# Fitting a minibinder to a Bosea phage tail protein

A lone tryptophan sits in the first strand of the target, a phage tail protein from Bosea, represented here by a sequence that may be a single domain. The starting design, an 86-residue minibinder, lay alongside that strand. Every structure and outcome below came from computer prediction, and none from a laboratory measurement.

Target sequence: MAVGLKTWDAAGNLIIDTATRMSRVIGMTGVSAGATGSITDAGFATGAPYCIALRVSAGTPTGIDNSLVSPIISFSGTTMSYNVASPAGDHLLIYGVY

Starting binder: GEILIFELDVDLDEEDLKKPYIAPVFVFRDKNGNLLKIVFLLILDKKSGTVRVDVKVESDVPTTILDVKATLNSDNTINATLTIRQ

Modelled complex:
């Protein structure tokens, strides 16, 4: 898969921000409601780590976040840790560096 | 607030077409140092040759999603647009 993203203002000008950096996905993982765990990957040392969590409904991720509770994500060294409270429901974690 | 328009272009390969969805992610800081995370959840329907798009936007700045659209083209490319207000 090859992807490109362009950003425009309302006047139609292409916005170029010299502080913008290429993000890279290290991986994706499903996590169950009530689960705690961690993922260790040397790639987390190659940039600023991130995680974005998508709620899963009926086995399918959704961009609509109806949950009042989100997974708790933390980074230390090359390890991402997660804690998914039972009320948060199942999630897909997409993680990487930017 | 300011209006920002994001245009996504995706070239799908054979392995991508076998998946029920793809989820390209973009994470960057704007000129003020504010973080913006965008995931385009693109759900493929090979039988109809269509795509449905969901987005999730996380930002240090309050953000409203104004519009999101996606088209799957016959050459296995996807063009999607996202309009937000910050």
């Amino acid at each position: 898969m090859a992807v490109g993203l362009k950003t425009w203002d309302a006047a139609g000008n292409l916005i170029i921000d010299t502080a913008t950096r290429m993000s890279r996905v290290i991986g994706m993982t499903g996590v169950s409601a009530g689960a705690t765990g961690s993922i260790t990957d040397a790639g987390f040392a190659t940039g600023a780590p991130y995680c974005i969590a998508l709620r899963v409904s009926a086995g399918t991720p959704t961009g609509i976040d109806n949950s009042l509770v989100s997974p708790i994500i933390s980074f230390s060294g090359t390890t991402m840790s997660y804690n998914v409270a039972s009320p948060a429901g199942d999630h897909l974690l997409i993680y990487g560096v930017y | 607030g300011e209006i920002l328009i994001f245009e996504l272009d995706v070239d799908l390969d054979e392995e991508d077409l076998k998946k029920p969805y793809i989820a390209p992610v973009f994470v960057f800081r704007d000129k003020n140092g504010n973080l913006l995370k965008i995931v385009f959840l693109l759900i493929l329907d090979k039988k109809s040759g269509t795509v449905r798009v969901d987005v999730k936007v996380e930002s240090d700045v309050p953000t409203t999603i104004l519009d999101v659209k996606a088209t799957l083209n016959s050459d296995n490319t996807i063009n999607a647009t996202l309009t937000i207000r910050q």

The binder's first strand paired with the target's through backbone hydrogen bonds, from target A2 to W8. Its second and third strands covered a hydrophobic face that included target Y50, I52, L54 and I94, while its third and fourth reached the loop around target P61 and T62. A script chose the substitutions, all in the binder. Each candidate was built from the best design so far and compared with it, and only improvements were carried forward.

## Target Y98 and the T62 loop

Variant V27M behaved in the prediction as a weaker binder. In the binder's second strand, valine had rested against target S23, Y50 and Y98, with a backbone hydrogen bond to S23. Methionine kept only Y98 and bonded to the backbone of target R21 instead. A compact, branched side chain probably suited this spot better than a long, flexible one.

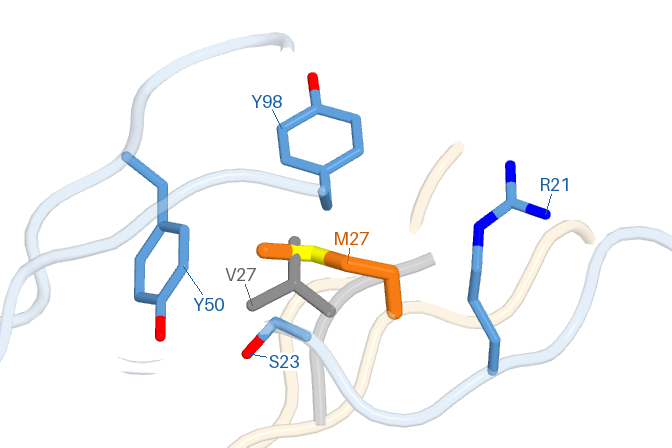
V27M near target R21, S23, Y50 and Y98, with the old side chain in gray, the new one in orange and target residues in blue. Throughout, dashed lines are the polar contacts of just the one model drawn; some don't hold up in repeat predictions, and the text doesn't count them.

The R29Y variant seemed, by computation, to bind far less strongly than the best design so far. Arginine, farther along the same strand, had hydrogen-bonded to target Y98. With tyrosine, no reliable complex emerged, so the cause could not be traced. A rigid ring may have been hard to accommodate where a flexible side chain had fitted.

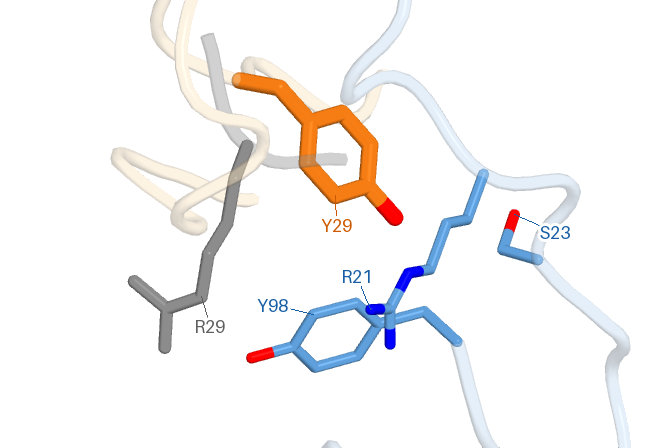
R29Y laid onto the earlier design's pose, near target R21, S23 and Y98.

The D54E candidate was expected to bind much less avidly. Aspartate in the binder's fourth strand had hydrogen-bonded to target T62 and the backbone of G63. Glutamate preserved the charge but added a methylene group, and the binder's placement became uncertain. This suggested that side-chain length mattered beside the loop.

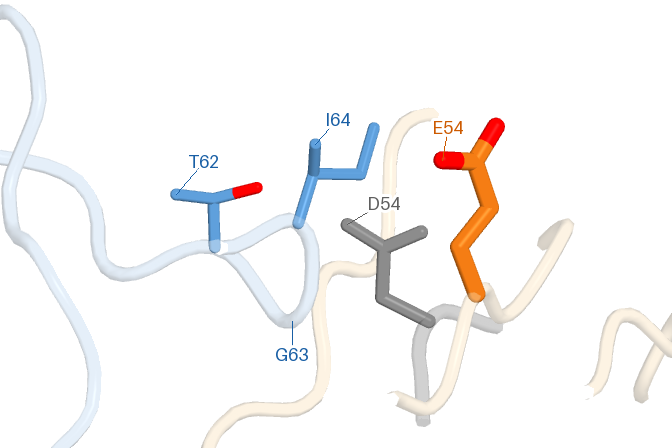
D54E superimposed on the earlier pose, beside target T62, G63 and I64.

With F6M, F26Q and L35F together, predicted binding was far looser. Binder F6 had touched target L5 and T7, but methionine reached only T7. Glutamine at position 26 kept target L5 and lost V3, while phenylalanine at 35 gave up leucine's contact with target Y98. Thinner hydrophobic cover was a plausible cause, although no one substitution could be blamed.

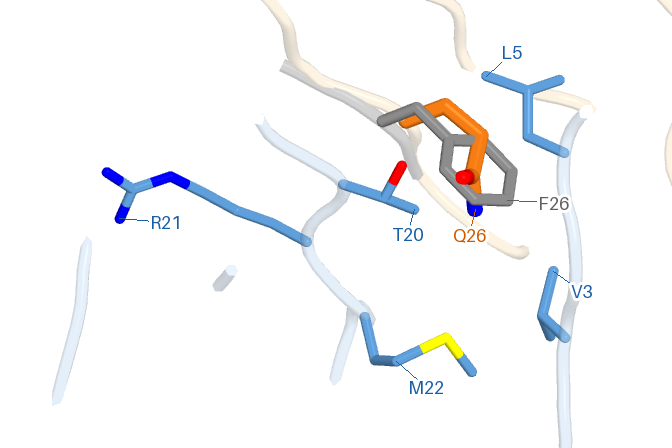
F26Q near target V3, L5 and M22, with the old binder laid onto the new pose.

The combination A23G, I43Q and D54M behaved as a severely compromised binder in the model, with no dependable docking arrangement. Binder A23 had only grazed target M28 and I94, and I43 had grazed target T60. Methionine could not make the side-chain hydrogen bonds of D54, and glycine may have loosened the second strand, but these effects were not separated.

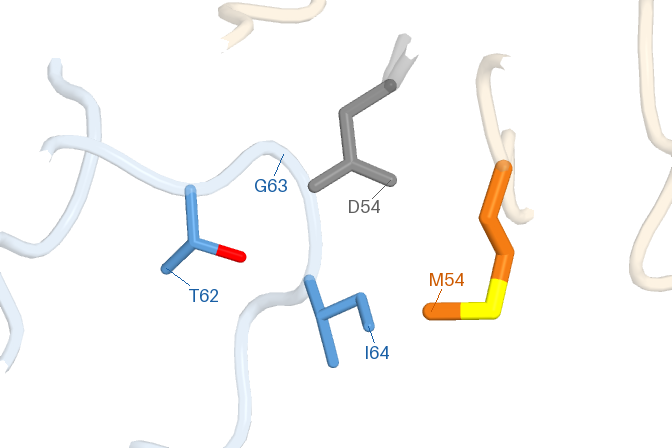
D54M overlaid on the earlier pose, beside target T62, G63 and I64.

It appeared from the prediction that E58F bound much less strongly. Glutamate in the fourth strand had leaned on target I52. Phenylalanine might seem a natural partner for isoleucine, yet the candidate could not be placed with confidence. The ring's bulk or the missing charge may have been responsible.

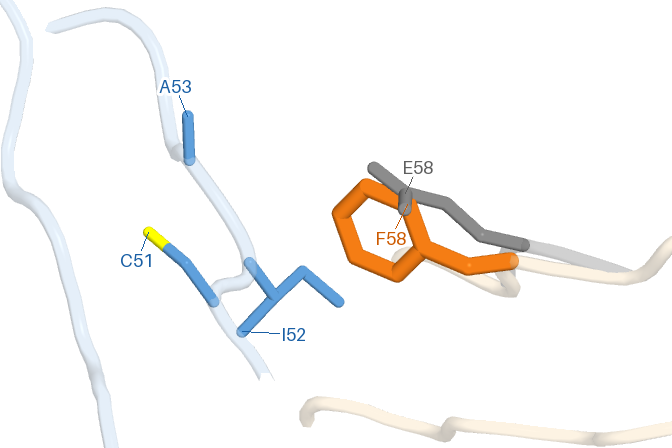
E58F laid onto the earlier pose, near target C51, I52 and A53.

## The hydrophobic face and its margins

The A23L candidate was predicted to bind more avidly, and it became the best design so far. Where alanine in the second strand had scarcely reached target M28 and I94, leucine settled against M28. Binder V25 also gained contact with target V25, and binder V39 with target I94. The larger nonpolar side chain probably filled spare room on this face. The gain came despite the loss of the hydrogen bond between binder D54 and target T62, so that particular bond appeared dispensable.

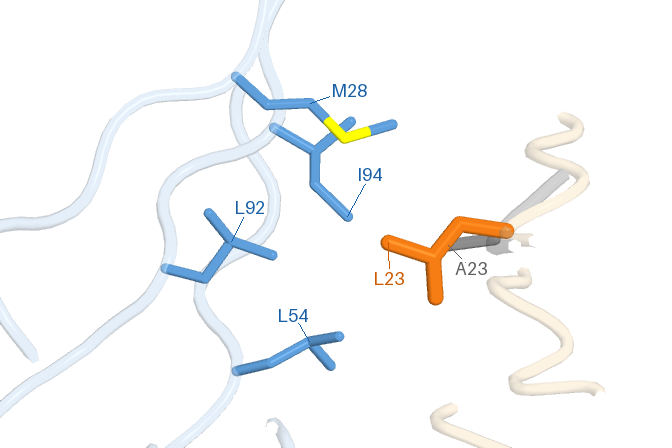
A23L among target M28, L54, L92 and I94.

For F40Y, made with L23 in place, modelled binding was far looser. Phenylalanine in the third strand had lain against target L5, and adding a hydroxyl left no trustworthy complex. One possible reason was the cost of burying a polar group in hydrophobic surroundings.

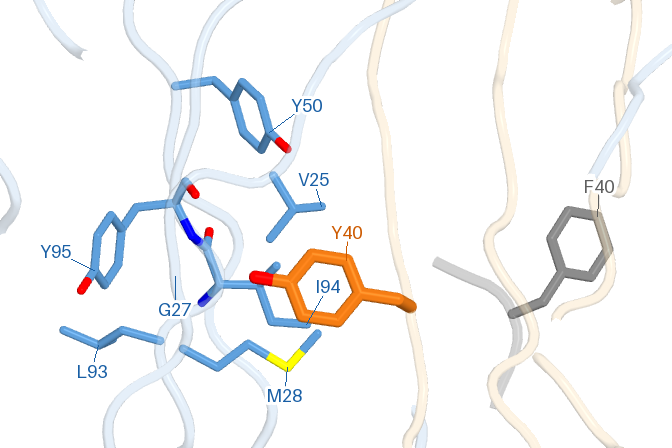
F40Y superimposed on the earlier pose, with target V25, M28, Y50 and I94 among the residues drawn.

Variant L4M was computed to be a much poorer binder. Leucine in the first strand had brushed target W8 and I15, and methionine brushed target T7 and W8. Elsewhere, the binder gained hydrogen bonds to the T62 loop but lost the contacts with target V25 and I94 that had arrived with A23L. These modest exchanges did not explain so large a drop.

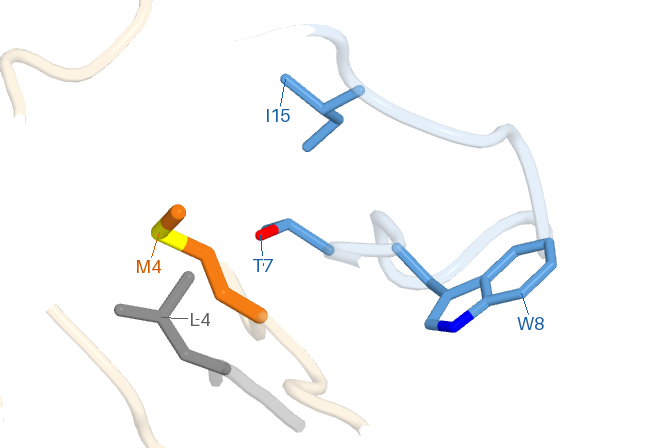
L4M beside target T7, W8 and I15.

The model suggested that F28A bound far less strongly. The second-strand phenylalanine had only skimmed target L5 and Y98, and alanine skimmed target D17 and T20. However, the whole binder shifted, parting its L23 from target M28 and its V25 from target V25 and I94. The ring may have supported the binding surface despite making little direct contact.

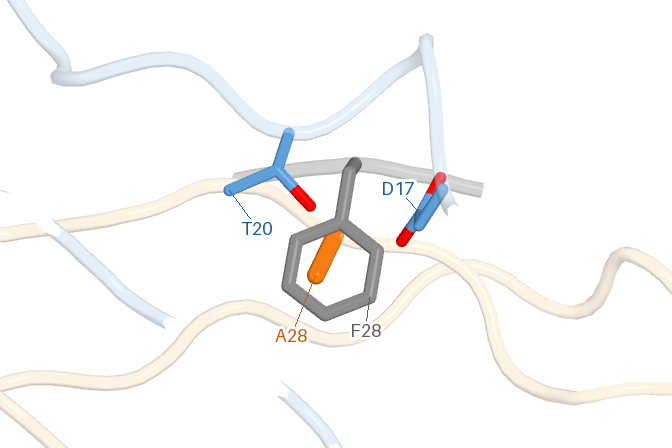
F28A near target D17 and T20, with the old binder laid onto the new pose.

A candidate carrying D9T, V25P and L41Q was expected to bind less avidly. Threonine retained the backbone hydrogen bond to target G4. Proline kept target Y50 and I94, exchanged target V25 for I52, and made a backbone bond to target S23. Glutamine largely withdrew from the loop where leucine had touched target P61 and T62. That withdrawal could have contributed, as could proline's poor fit to a strand.

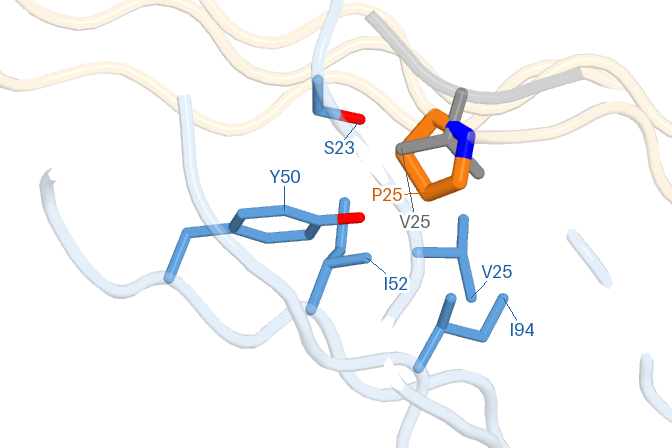
V25P among target S23, V25, Y50, I52 and I94.

With D30S, predicted binding was about as tight as before, and the substitution was not kept. Neither aspartate nor serine at this second-strand position made lasting contact with the target. Neighboring binder R29 lost its hydrogen bond to target Y98 at no evident cost, which suggested that the R29Y result reflected more than the loss of that bond.

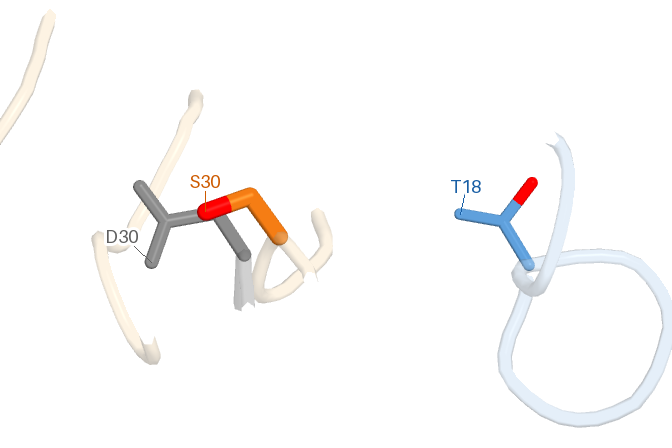
D30S near target T18.

## The paired strand and the P61 loop

The combination F6Y, D9T and P24D behaved as an improved binder in the prediction, and all three joined A23L in the best design so far. Tyrosine preserved the ring's contacts with target L5 and T7, and threonine kept the backbone bond to target G4. Aspartate lightly touched target M1 and V3, where proline had grazed V3.

Elsewhere, binder Y21 gained target T60, L23 gained target L54 and L41 gained target G63, although some contacts with target V3, V25 and I94 lapsed. Threonine favors strands, and replacing proline restores a backbone NH, so a more regular sheet was one possible explanation. No candidate isolated any of these substitutions.

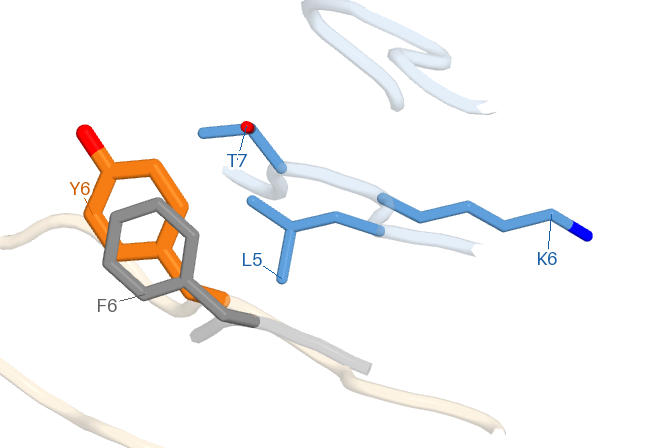
F6Y beside target L5, K6 and T7.

On its own, L41Q seemed in the model to bind less strongly than this design. Leucine in the third strand had nestled against target P61, G63 and I64. Glutamine kept only P61, adding a hydrogen bond to its backbone. Binder I43 lost target T62, and binder R52 and D54 lost their bonds to the loop's backbone. The new polar contact apparently could not replace the nonpolar fit that helped seat the loop.

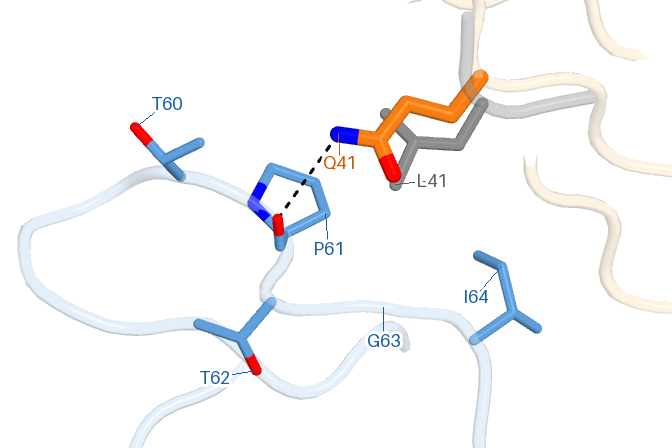
L41Q beside the target loop from T60 to I64.

The Y21I candidate was predicted to bind less avidly. Tyrosine in the second strand had rested on target T60 and P61, whereas isoleucine hardly reached them, and binder I43 again lost target T62. Aromatic rings stack well against proline, and the smaller side chain probably lacked the necessary reach and flat surface.

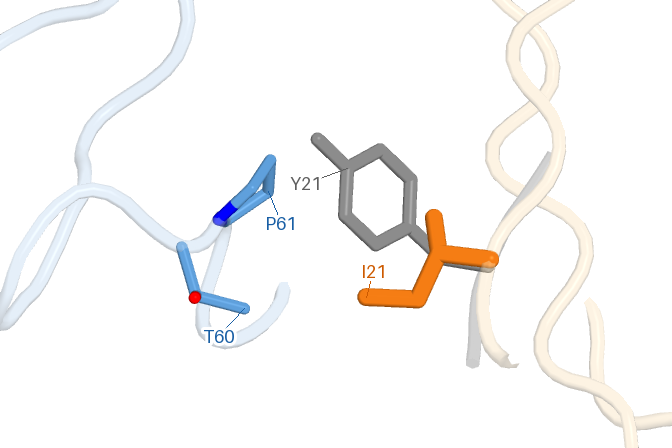
Y21I next to target T60 and P61.

With L12M, D24Y and K56L, computed binding was far looser. Positions 12 and 24 lost their faint contacts at the start of the target chain. In the fourth strand, lysine had lain along target L54 and I64 while hydrogen-bonding to target S70 and the backbone of A53. Leucine touched target I64 and N66 but could supply neither bond, and the binder moved. Losing lysine's polar tip was a plausible but unisolated cause.

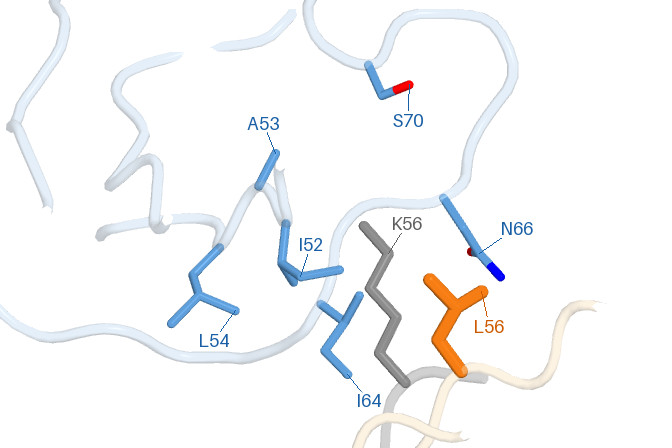
K56L among target A53, L54, I64, N66 and S70.

The variant combining L41Q, G49K and K69S was modelled as a much weaker binder. Glutamine again bonded to target P61 and gave up G63 and I64, and the neighboring loop contacts disappeared as before. Binder positions 49 and 69 made no persistent target contact in either form. Because the drop exceeded that for L41Q alone, they may have affected the binder's fold, but the contacts did not account for the difference.

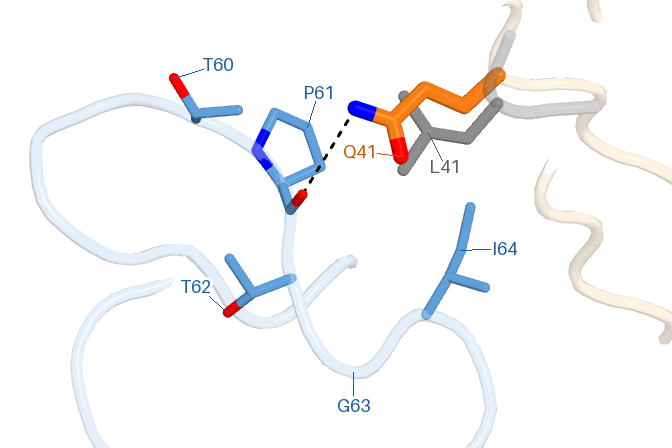
L41Q, from the triple substitution, beside target P61, T62, G63 and I64.

Together, I3Q, L8V and V25I appeared in the prediction to bind far less strongly. Position 3 traded its nonpolar contact with target A10 for a backbone hydrogen bond, and position 8 stayed only loosely engaged. Isoleucine at 25 kept target Y50 but exchanged I94 for S23. Binder E7 also lost its hydrogen bond to target W8, and binder L23 moved from target L54 to I94. A disturbed hydrophobic fit was possible, though the individual effects remained unknown.

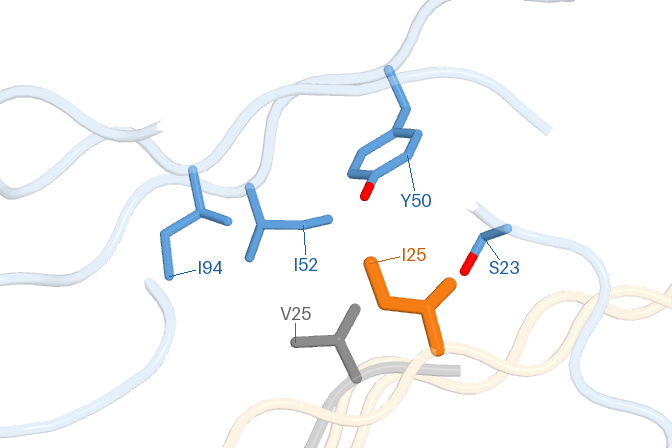
V25I among target S23, Y50, I52 and I94.

The candidate with Y6L, R29V and F40M was expected to bind much less avidly, and it yielded no credible bound arrangement. Binder Y6 had covered target L5 and T7, F40 had met target L5, and R29 had just reached target Y98. Removing both rings from around L5 may have mattered, but R29V could also have contributed.

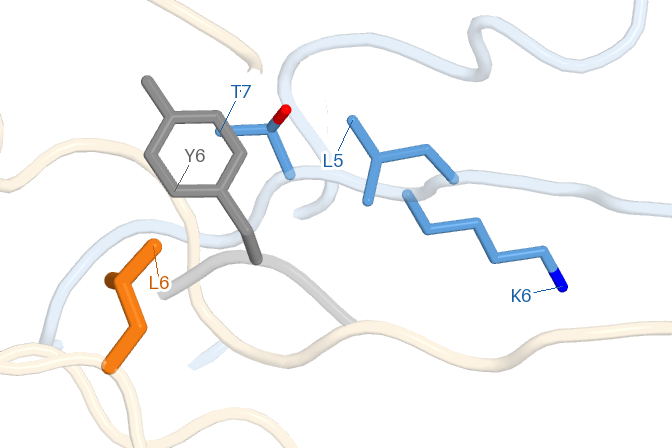
Y6L overlaid on the earlier pose, beside target L5, K6 and T7.

## The whole interface

The best design overall carried F6Y, D9T, A23L and P24D. It was predicted to bind far better than the starting design, and its interface was modelled with confidence.

Final binder: GEILIYELTVDLDEEDLKKPYILDVFVFRDKNGNLLKIVFLLILDKKSGTVRVDVKVESDVPTTILDVKATLNSDNTINATLTIRQ

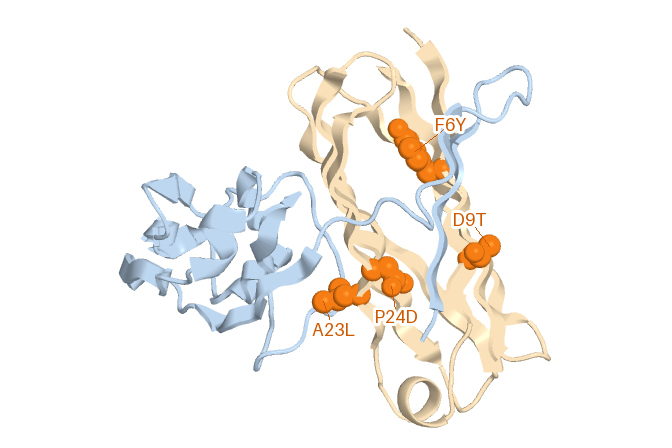
The final complex, with the target in pale blue, the binder in pale orange and the side chains that differ from the start as orange spheres.

The predictions favored a binder that paired its first strand with target A2, G4, K6 and W8, using the backbones of positions 11, 9, 7 and 5. Aromatic residues at binder positions 6, 26 and 40 covered target L5. Position 6 accommodated phenylalanine or tyrosine, whereas 40 favored phenylalanine.

On the hydrophobic face, the clearest single gain came from leucine at 23, which ultimately met target M28 and L54. Compact valines at 25, 27 and 39 covered target Y50, I52, I94 and Y98. At the loop, the predictions favored tyrosine at 21 and leucine at 41 around target P61, with a short aspartate at 54 bonding to the backbone. Lysine at 56 bridged target A53 and S70, although its value was never tested alone.

The substitutions to avoid, by these predictions, were longer side chains at 27 and 54, aromatic rings at 29 and 58, and added polarity at 40 and 41. Binder L4 and F28 were also best retained, since replacing either was costly even though they made little contact with the target.